GrdX protein binder: antibody Fv mutants and what the interface favors

The target is GrdX protein from Synergistales, possibly one domain of the full protein. The binder is an antibody Fv, with the heavy chain marked H: and the light chain L:. Numbering runs sequentially along each chain as shown, so it does not follow an antibody numbering scheme.

Target sequence: MKVISNNPLVIEKMENTFFVEGTPLDVLLEVRKHLGSGDRLVSMPLPANQRLFMNPYRSIVVDEHSAGLSMKSMQLLENAIERFRMQAFNRSSDAEKDFALMDLEQVLTVLKAM

Starting binder, heavy chain then light chain: VH: EVKLLESGPGLVQPSQTLSLTCTVSGFSLTKYRISWVRQPPGKGLEWIAAIGPGGWEDYNSALKSRLSINRDTSKSQVFLKMNSLQTEDTAIYFCTRRFNPDEKSYWGPGTMVTVSS VL: DIQMTQSPPSLSASLGDKVTITCQASQDVYNLLAWYQQKPGKAPRQLIRYASKLDLGTPSRFSGSGSGRDFSFSISNVASEDIASYYCLQYFSGSTFGAGTKLEIK

Co-folded model of the target and the binder:
Amino acid sequence: MKVISNNPLVIEKMENTFFVEGTPLDVLLEVRKHLGSGDRLVSMPLPANQRLFMNPYRSIVVDEHSAGLSMKSMQLLENAIERFRMQAFNRSSDAEKDFALMDLEQVLTVLKAM
Amino acid sequence: EVKLLESGPGLVQPSQTLSLTCTVSGFSLTKYRISWVRQPPGKGLEWIAAIGPGGWEDYNSALKSRLSINRDTSKSQVFLKMNSLQTEDTAIYFCTRRFNPDEKSYWGPGTMVTVSS
Amino acid sequence: DIQMTQSPPSLSASLGDKVTITCQASQDVYNLLAWYQQKPGKAPRQLIRYASKLDLGTPSRFSGSGSGRDFSFSISNVASEDIASYYCLQYFSGSTFGAGTKLEIK
Repeated sequence: MKVISNNPLVIEKMENTFFVEGTPLDVLLEVRKHLGSGDRLVSMPLPANQRLFMNPYRSIVVDEHSAGLSMKSMQLLENAIERFRMQAFNRSSDAEKDFALMDLEQVLTVLKAM
Repeated sequence: EVKLLESGPGLVQPSQTLSLTCTVSGFSLTKYRISWVRQPPGKGLEWIAAIGPGGWEDYNSALKSRLSINRDTSKSQVFLKMNSLQTEDTAIYFCTRRFNPDEKSYWGPGTMVTVSS
Repeated sequence: DIQMTQSPPSLSASLGDKVTITCQASQDVYNLLAWYQQKPGKAPRQLIRYASKLDLGTPSRFSGSGSGRDFSFSISNVASEDIASYYCLQYFSGSTFGAGTKLEIK
């Protein structure tokens, strides 16, 4: 498993991470490169709730054991990219630590469910 | 080549402010969390504060009102201040770097702080 | 802050024994738990990360298990070099050490 993330807490606390500087959209664009090399989505690239969708931090879990290109993963990712291109992230830095912790918890929950 | 080294005053009086410095080498403070951990003589380890790679501060809530942590990334130094010292603050103070993926944790040798009149 | 309740506070073992130390967190810390060894007069050394993953250089007779709130640490075939104090550390939110367990050899 690999975690592609812009979240400093995820990079600090998790193994096998790939750091992306930038926005949640930048994370999704990096995930697209990894799917192009045969990785498969484990977490949903479009968040299930509004708090995660508005979060300036985004982490995506992928599986590196794929034997080929996953069309399902690519379709889910392209839909999420389009949705995030329309998203404005207008958050003050006062709550950024809480947002980073929320994103870390969603990663931990995904890995726990496996 | 990763190293951490604590420096501090050794002996201080009650009610004074403790100032500790952790000087690091072999890595960038913008990539790693640095924590302060203390150990009173003959007692267990107590985490007291940390500063993360993004500059976010964390404090032990029981001590937070007396603590501040900051850093100078260009000098590779992390600073800890503790106000209103008491004899119960006598301890060895360590700075430590938490592990990152595929890397071990690193600890300084610690610096003894004695709070006595 | 998250509290860590570690037991027992001390253990006495014979060489070759298996010993087990436990930690309980006051809330879910997932698998973000480490185990440390500290020999007298030395800085602590991390043995285990992510509740069960041995750090490089940790002998295979050491093991960890658990997730969520309940964690265990075991030493199989206790050796004289294992005389030390052992601490759990949660690193999910802030950090919290357990009170420690002193291991002695009979």

None of the structures or effects below has been measured; all of them are model-based predictions.

The site is built mainly from two stretches of target helix. The first carries Pro8, Leu9, Ile11, Glu12 and Lys13, and runs into a loop with Met14 and Glu15. The second runs from Glu96 to Lys112 and offers a greasy strip of Ala100, Leu101, Leu104 and Leu108. Charges surround the grease: Lys13, Lys97 and Lys112 are positive, while Glu12, Glu15, Glu96 and Glu105 are negative.

In the starting model, H:Trp56 packs on Leu9, Tyr57, Glu96, Lys97 and Ala100, and H:Asp58 forms a salt bridge with Lys97. H:Arg33 pairs with Glu12. On the light chain, L:Phe92 covers the greasy strip, L:Asp28 pairs with Lys112, and L:Tyr50 packs around Lys13 to Glu15. This starting binder is the first parent sequence; any mutant that improves on it takes over that role.

Should the binder carry L:Tyr30Met and L:Lys53Glu, its affinity for the target is predicted to fall a long way. In the parent sequence, L:Tyr30 in CDR-L1 hydrogen-bonds to target Glu105 and packs on Leu108, while L:Lys53 in CDR-L2 packs on Glu15 and forms a salt bridge with it. The mutant's modelled pose is not reliable enough to read new contacts. L:Glu53 would probably set a negative charge against Glu15, but the two swaps cannot be separated. The parent sequence stays.

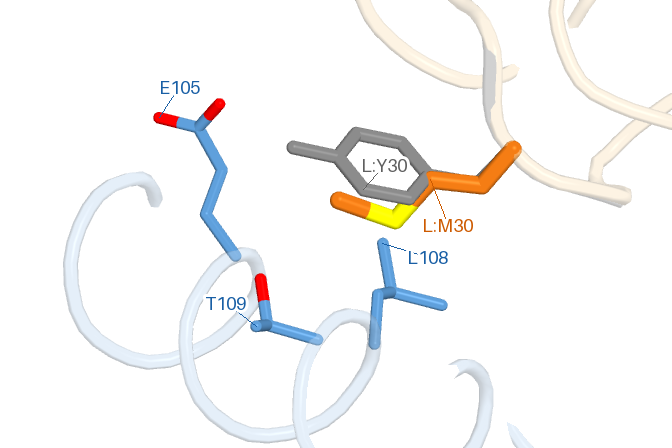
L:Tyr30Met laid onto the earlier design's pose, with the old side chain gray, the new one orange, and target Glu105, Leu108 and Thr109 blue. Each close-up shows one of several predicted models, with close polar atoms joined by dashes; some don't hold up in repeat predictions, and the text doesn't count them.

The short version for H:Asp58Ser with L:Phe92His: likely much worse binding. H:Asp58, in CDR-H2, holds a salt bridge with target Lys97. L:Phe92, in CDR-L3, packs on Leu101, Leu104, Glu105 and Leu108. Serine has no charge to offer the lysine, and histidine is more polar than phenylalanine, so either swap could plausibly hurt. No dependable pose emerges to show which matters more, and the parent sequence is kept.

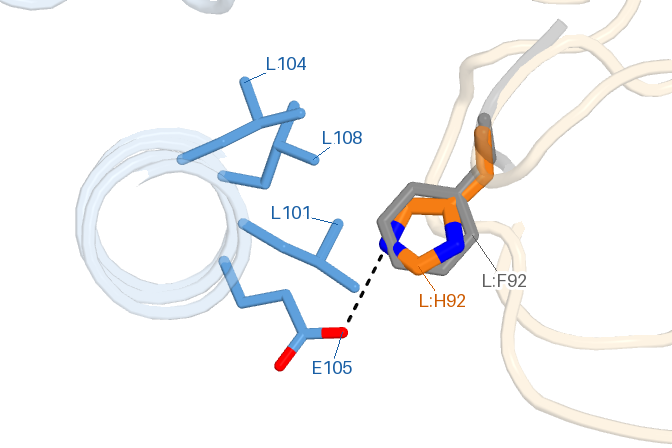
L:Phe92His beside target Leu101, Leu104, Glu105 and Leu108.

The L:Tyr30Val variant is likely to bind the target far less avidly than the parent sequence. This swap is made alone, so the predicted loss belongs to position 30. The tyrosine hydrogen-bonds to target Glu105 and packs on Leu108; valine is smaller, has no aromatic ring and cannot make that side-chain hydrogen bond. Loss of the broad ring is a likely reason, although the mutant's placement is too uncertain to confirm it. The parent sequence is unchanged.

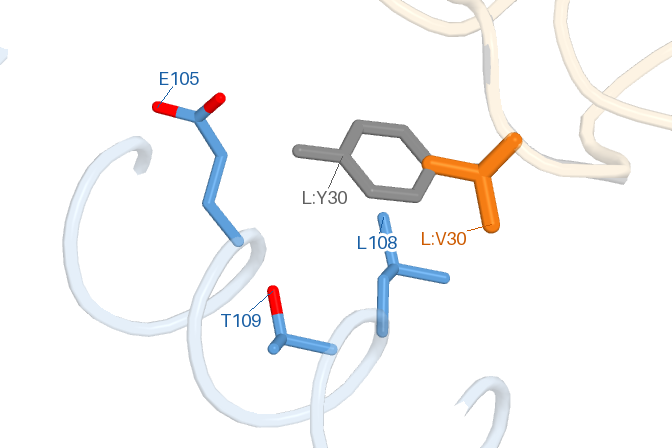
L:Tyr30Val laid onto the earlier design's pose, with target Glu105, Leu108 and Thr109.

Predicted interface for H:Pro53Tyr with L:Phe92Thr against the target: likely much worse than that of the parent sequence. H:Pro53, in CDR-H2, only grazes target Glu12, whereas L:Phe92 packs along Leu101, Leu104, Glu105 and Leu108. Threonine is smaller and more polar than phenylalanine, so it probably covers that strip poorly. H:Tyr53 may also contribute, and without a trustworthy pose the blame stays shared. This mutant is dropped.

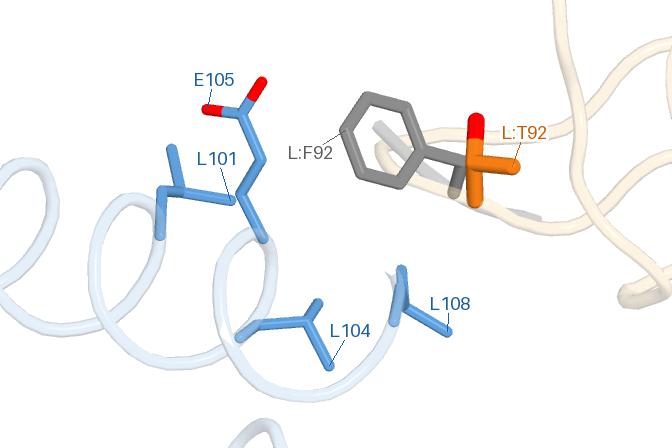
L:Phe92Thr beside target Leu101, Leu104, Glu105 and Leu108.

Should the binder carry H:Pro53Leu and H:Trp56Phe, its affinity for the target is predicted to rise. Both residues sit in CDR-H2. H:Leu53 packs on target Pro8, Ile11 and Glu12, and its backbone hydrogen-bonds to Glu12, where proline made only slight contact. H:Phe56 keeps the tryptophan's packing on Leu9, Tyr57, Glu96, Lys97 and Ala100. The added greasy contact at position 53 is a plausible source of the gain, though the swaps are not tested apart. It comes despite the loss of the L:Tyr30 hydrogen bond to Glu105. Both swaps enter the parent sequence.

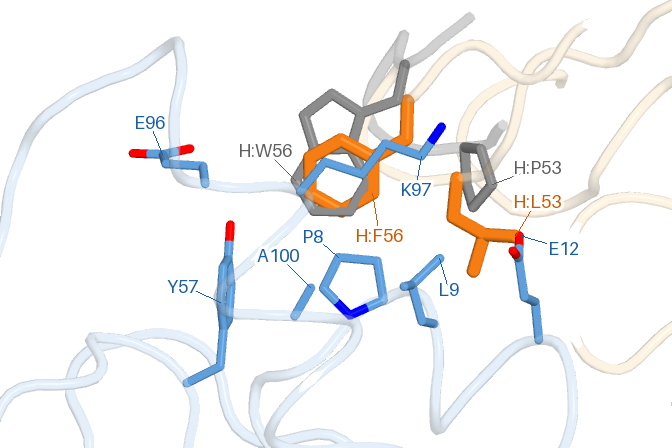
H:Trp56Phe and H:Pro53Leu beside target Pro8, Leu9, Glu12, Tyr57, Glu96, Lys97 and Ala100.

The short version for L:Ser93Asp: likely better binding. L:Ser93, in CDR-L3, has no steady contact with the target, and L:Asp93 does little more than brush Leu101. Other contacts change more: H:Phe56 adds packing on Pro8, H:Phe99 packs on Lys13, and L:Tyr30 regains its hydrogen bond to Glu105. The new side chain's own contact does not explain the gain; an acid near a lysine-bearing surface may help through charge. The swap joins the parent sequence.

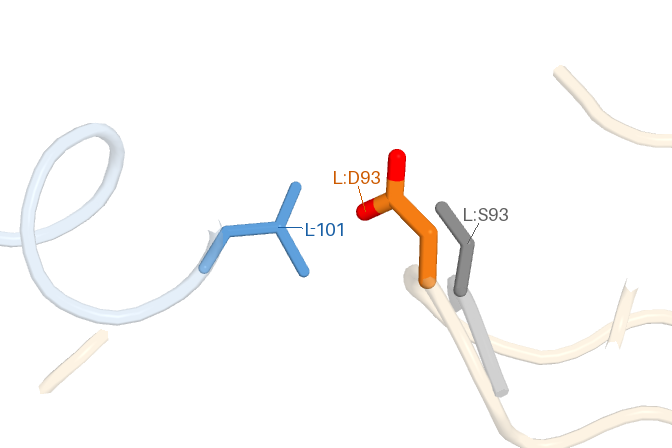
L:Ser93Asp beside target Leu101.

The mutant with H:Leu53Ser and L:Tyr30Leu is likely to bind the target less avidly than the parent sequence. H:Ser53 keeps the backbone hydrogen bond to target Glu12 and adds another hydrogen bond there, but gives up the packing on Pro8 and Ile11. L:Leu30 leaves Glu105 and Leu108 and packs on Leu111 and Lys112 instead. The H:Asp58 salt bridge with Lys97 also disappears. Reduced greasy and aromatic packing probably outweighs the new polar contact, but the two swaps share the loss. The parent sequence holds.

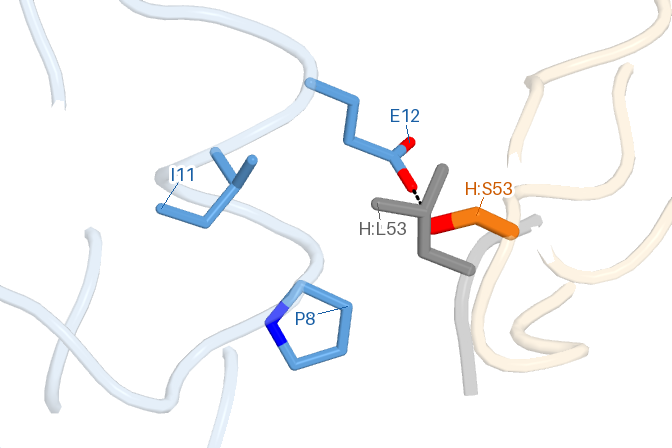
H:Leu53Ser beside target Pro8, Ile11 and Glu12.

Predicted interface for H:Pro101Asn against the target: likely about equal to that of the parent sequence. H:Pro101, in CDR-H3, packs on target Glu15, while asparagine makes no steady contact. Neighbors shift: H:Phe99 trades Lys13 for Ile11, and H:Asn100 packs on Lys13 and Met14. Meanwhile, the H:Glu57 backbone hydrogen bond to Lys97 and the L:Tyr50 hydrogen bond to the Glu15 backbone are lost. These gains and losses may roughly cancel. The swap is not carried forward.

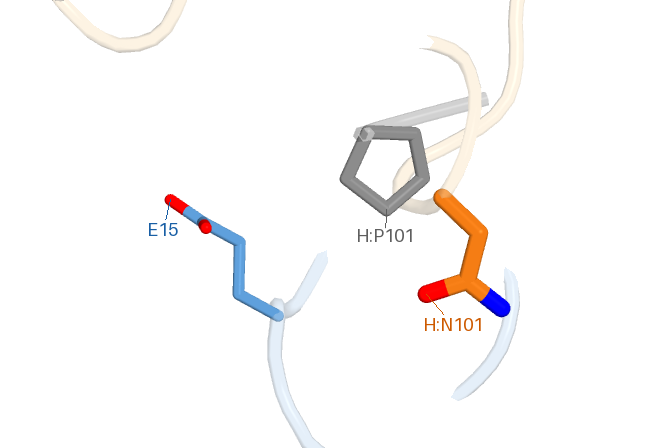
H:Pro101Asn beside target Glu15.

Should the binder carry H:Phe99His and L:Leu32Thr, its affinity for the target is predicted to fall. H:Phe99, in CDR-H3, packs on target Glu12 and Lys13; histidine keeps only Glu12. L:Leu32, in CDR-L1, packs on Lys13 and Leu108, and threonine barely reaches Lys13. The L:Tyr30 hydrogen bond to Glu105 also goes. Threonine's smaller, more polar side chain is one plausible cause, but the pair cannot be split. The parent sequence remains in place.

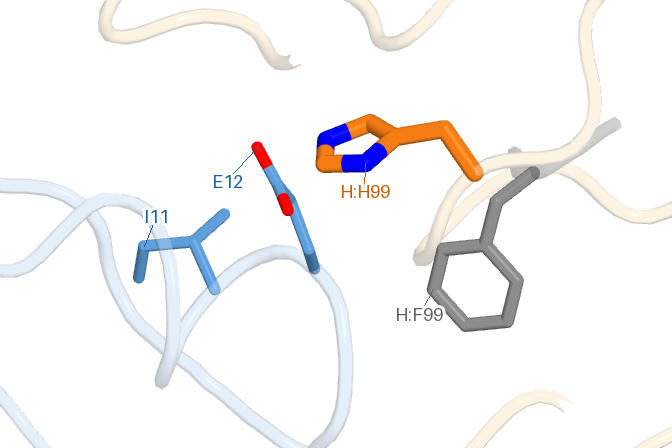
H:Phe99His, with the old binder laid onto the new pose, beside target Ile11 and Glu12.

The short version for H:Phe99Trp: likely no change. The parent phenylalanine packs on target Glu12 and Lys13, whereas tryptophan only skims Glu12, and L:Tyr50 loses its packing on Lys13. On contacts alone a drop would seem reasonable, so they do not explain the level result. The parent sequence keeps phenylalanine.

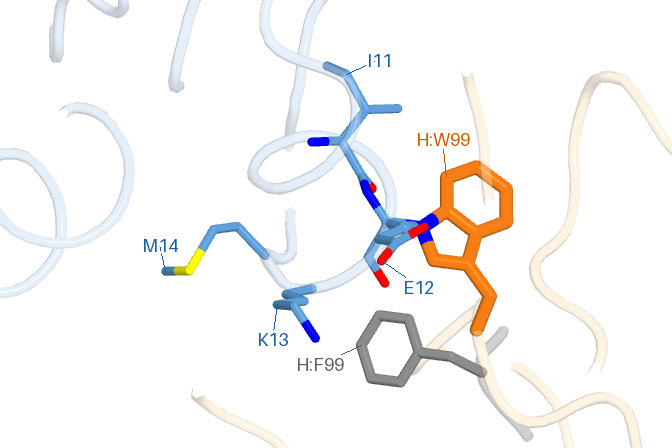
H:Phe99Trp beside target Ile11, Glu12, Lys13 and Met14.

The H:Gly54Phe and L:Tyr30Phe variant is likely to bind the target about as well as the parent sequence. H:Gly54, in CDR-H2, merely touches target Pro8, while H:Phe54 packs on Pro8 and Phe19. L:Phe30 loses the hydrogen bond to Glu105 but still packs on Glu105 and Leu108, and adds Lys112. Elsewhere, H:Phe56 loses its packing on Lys97, H:Glu57 its backbone hydrogen bond to Lys97, and H:Pro101 its packing on Glu15. Keeping an aromatic ring at L:30 may limit the cost of losing the hydroxyl, though H:Phe54 could be compensating. Neither swap is adopted.

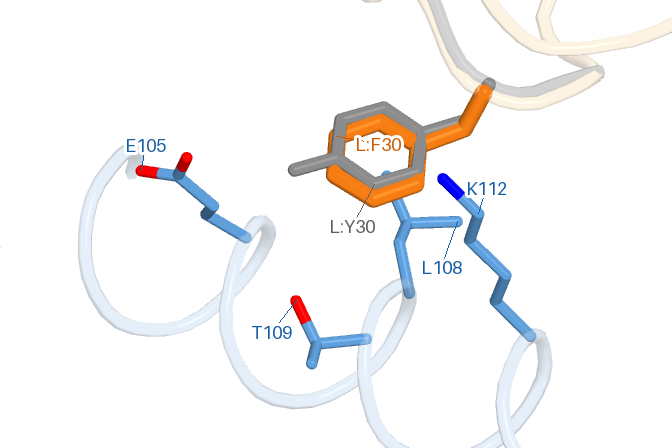
L:Tyr30Phe beside target Glu105, Leu108, Thr109 and Lys112.

Predicted interface for H:Gly54Tyr with L:Leu32Asp against the target: likely much worse than that of the parent sequence. H:Gly54 has only light contact with target Pro8, while L:Leu32 packs on Lys13 and Leu108. Aspartate puts a charge where leucine meets Leu108, a likely penalty, but H:Tyr54 is also new and no firm pose separates their effects. The parent sequence carries on unchanged.

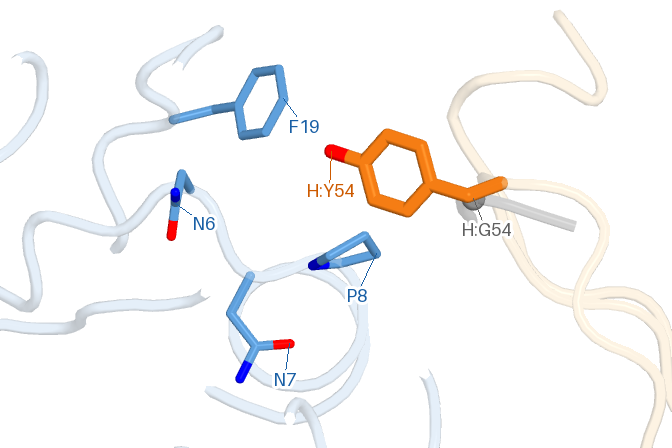
H:Gly54Tyr laid onto the earlier design's pose, with target Asn6, Asn7, Pro8 and Phe19.

Should the binder carry H:Asp58Glu and L:Tyr91Phe, its affinity for the target is predicted to rise. H:Asp58 forms a salt bridge with target Lys97; H:Glu58 forms one with both Lys13 and Lys97, and packs on Lys97. L:Phe91, in CDR-L3, keeps the backbone hydrogen bond to Lys13 and adds packing there. These gains come despite the loss of an L:Arg49 salt bridge with Glu15 and the H:Glu57 backbone hydrogen bond to Lys97. Glutamate's extra length probably helps it engage both lysines, but L:Phe91 may share the credit. Both swaps enter the parent sequence.

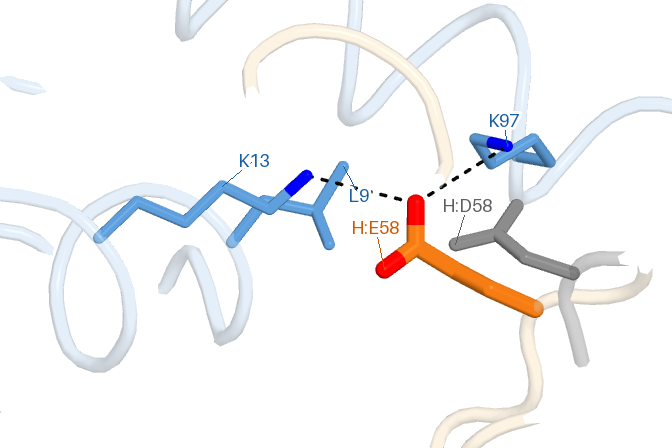
H:Asp58Glu beside target Leu9, Lys13 and Lys97.

The short version for H:Glu58Asn with H:Asp102Glu: likely much worse binding. H:Asn58 loses both salt bridges, to target Lys13 and Lys97, and has no steady contact. H:Asp102, in CDR-H3, lies uncomfortably near the like-charged Glu15; its glutamate replacement has no steady target contact either. The whole pose shifts, and H:Leu53 loses Phe19. Losing the negative charge at H:58 is a likely contributor, not a proven sole cause. The parent sequence is retained.

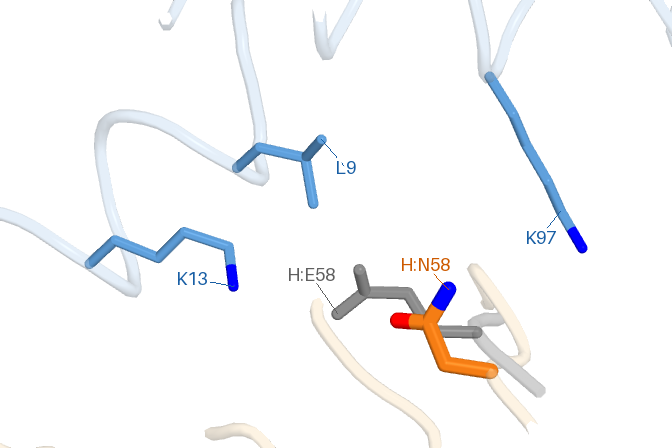
H:Glu58Asn beside target Leu9, Lys13 and Lys97.

The H:Pro101Gly variant is likely to bind the target about as well as the parent sequence. Proline now barely meets target Met14 and Glu15, and glycine has no steady contact. H:Phe99 gains packing on Ile11, and H:Asn100 gains packing on Met14 and a backbone-to-backbone hydrogen bond with Glu12, while L:Tyr30 loses Lys112. So little rests on the proline side chain that its removal probably costs little. Proline stays in the parent sequence.

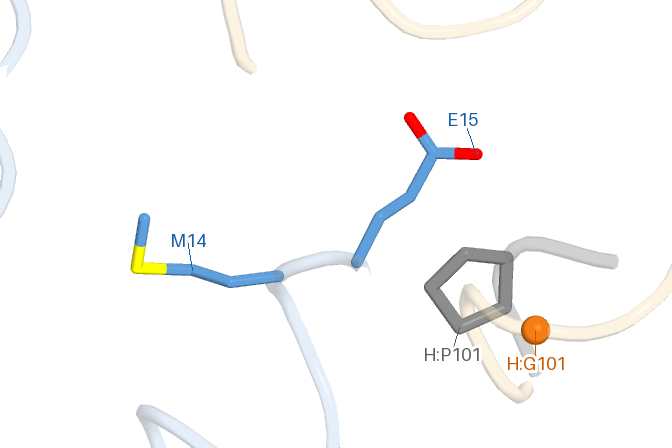
H:Pro101Gly beside target Met14 and Glu15.

Predicted interface for H:Gly52Arg with H:Glu58Ile against the target: likely much worse than that of the parent sequence. H:Gly52, in CDR-H2, barely meets target Glu12, while H:Glu58 pairs with Lys13 and Lys97. Isoleucine cannot form those salt bridges, which is a probable cost. The bulky arginine may add its own, and the modelled placement is too doubtful to tell. Neither swap is kept.

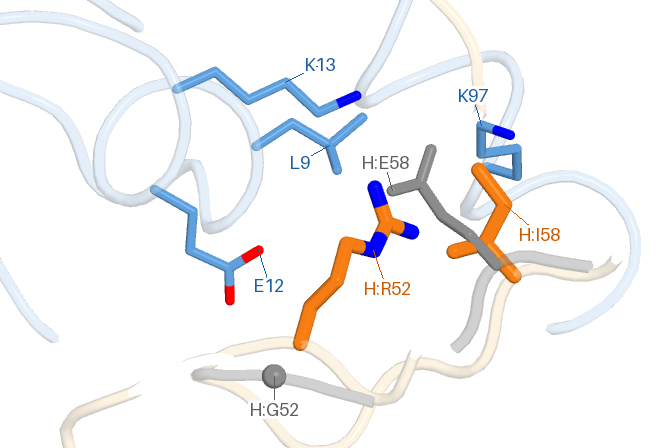
H:Gly52Arg and H:Glu58Ile laid onto the earlier design's pose, with target Leu9, Glu12, Lys13 and Lys97.

Should the binder carry L:Phe91Trp and L:Asp93Glu, its affinity for the target is predicted to fall a long way. L:Trp91 keeps both the backbone hydrogen bond to target Lys13 and the packing on it. L:Asp93 in the parent sequence forms a salt bridge with Lys97 and packs on Leu101; L:Glu93 loses the salt bridge and only brushes Leu101. L:Phe92 also loses Leu104 and its backbone hydrogen bond to Lys13. The lost charge pairing may contribute, but tryptophan's extra bulk cannot be ruled out. The parent sequence stands.

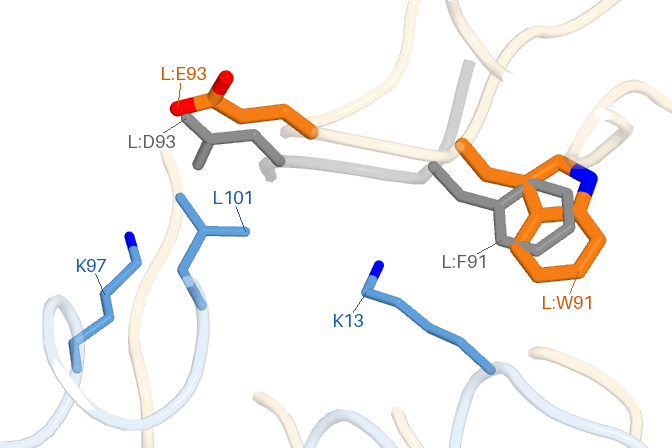
L:Phe91Trp and L:Asp93Glu beside target Lys13, Lys97 and Leu101.

With all mutants compared, the best predicted binder combines H:Pro53Leu, H:Trp56Phe, H:Asp58Glu, L:Tyr91Phe and L:Ser93Asp. It is predicted to bind far better than the starting binder, with a confidently modelled interface.

Final binder, heavy chain then light chain: VH: EVKLLESGPGLVQPSQTLSLTCTVSGFSLTKYRISWVRQPPGKGLEWIAAIGLGGFEEYNSALKSRLSINRDTSKSQVFLKMNSLQTEDTAIYFCTRRFNPDEKSYWGPGTMVTVSS VL: DIQMTQSPPSLSASLGDKVTITCQASQDVYNLLAWYQQKPGKAPRQLIRYASKLDLGTPSRFSGSGSGRDFSFSISNVASEDIASYYCLQFFDGSTFGAGTKLEIK

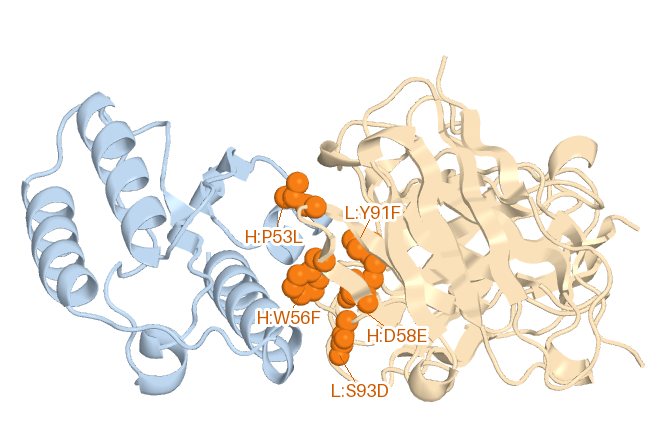
The whole final complex, with the target pale blue, the binder pale orange, and the side chains that differ from the start as orange spheres.

For this target, the predictions favor grease over the helical strips and acids facing the lysines. At H:53, leucine suits Pro8, Ile11, Glu12 and Phe19; tyrosine and serine appear only in weaker pairs. At H:56, phenylalanine does the packing that tryptophan did. At L:92, phenylalanine looks valuable against Leu101, Leu104 and Leu108, since both more polar replacements sit in much weaker pairs. L:32 seems to prefer leucine, with the same caution about paired swaps.

L:30 wants an aromatic ring. Valine alone is predicted to be very costly, while phenylalanine is tolerated alongside H:Phe54. At H:58, keep an acid: glutamate reaches Lys13 and Lys97, and every uncharged replacement falls in a much weaker pair. Aspartate at L:93 helps on its own, and lengthening it to glutamate is risky. Phenylalanine at L:91 belongs to a favorable pair, tryptophan to a poor one. Lysine at L:53 suits Glu15, so an acid there is best avoided.

H:101 is forgiving, and H:99 accepts tryptophan, so neither looks like a main source of binding.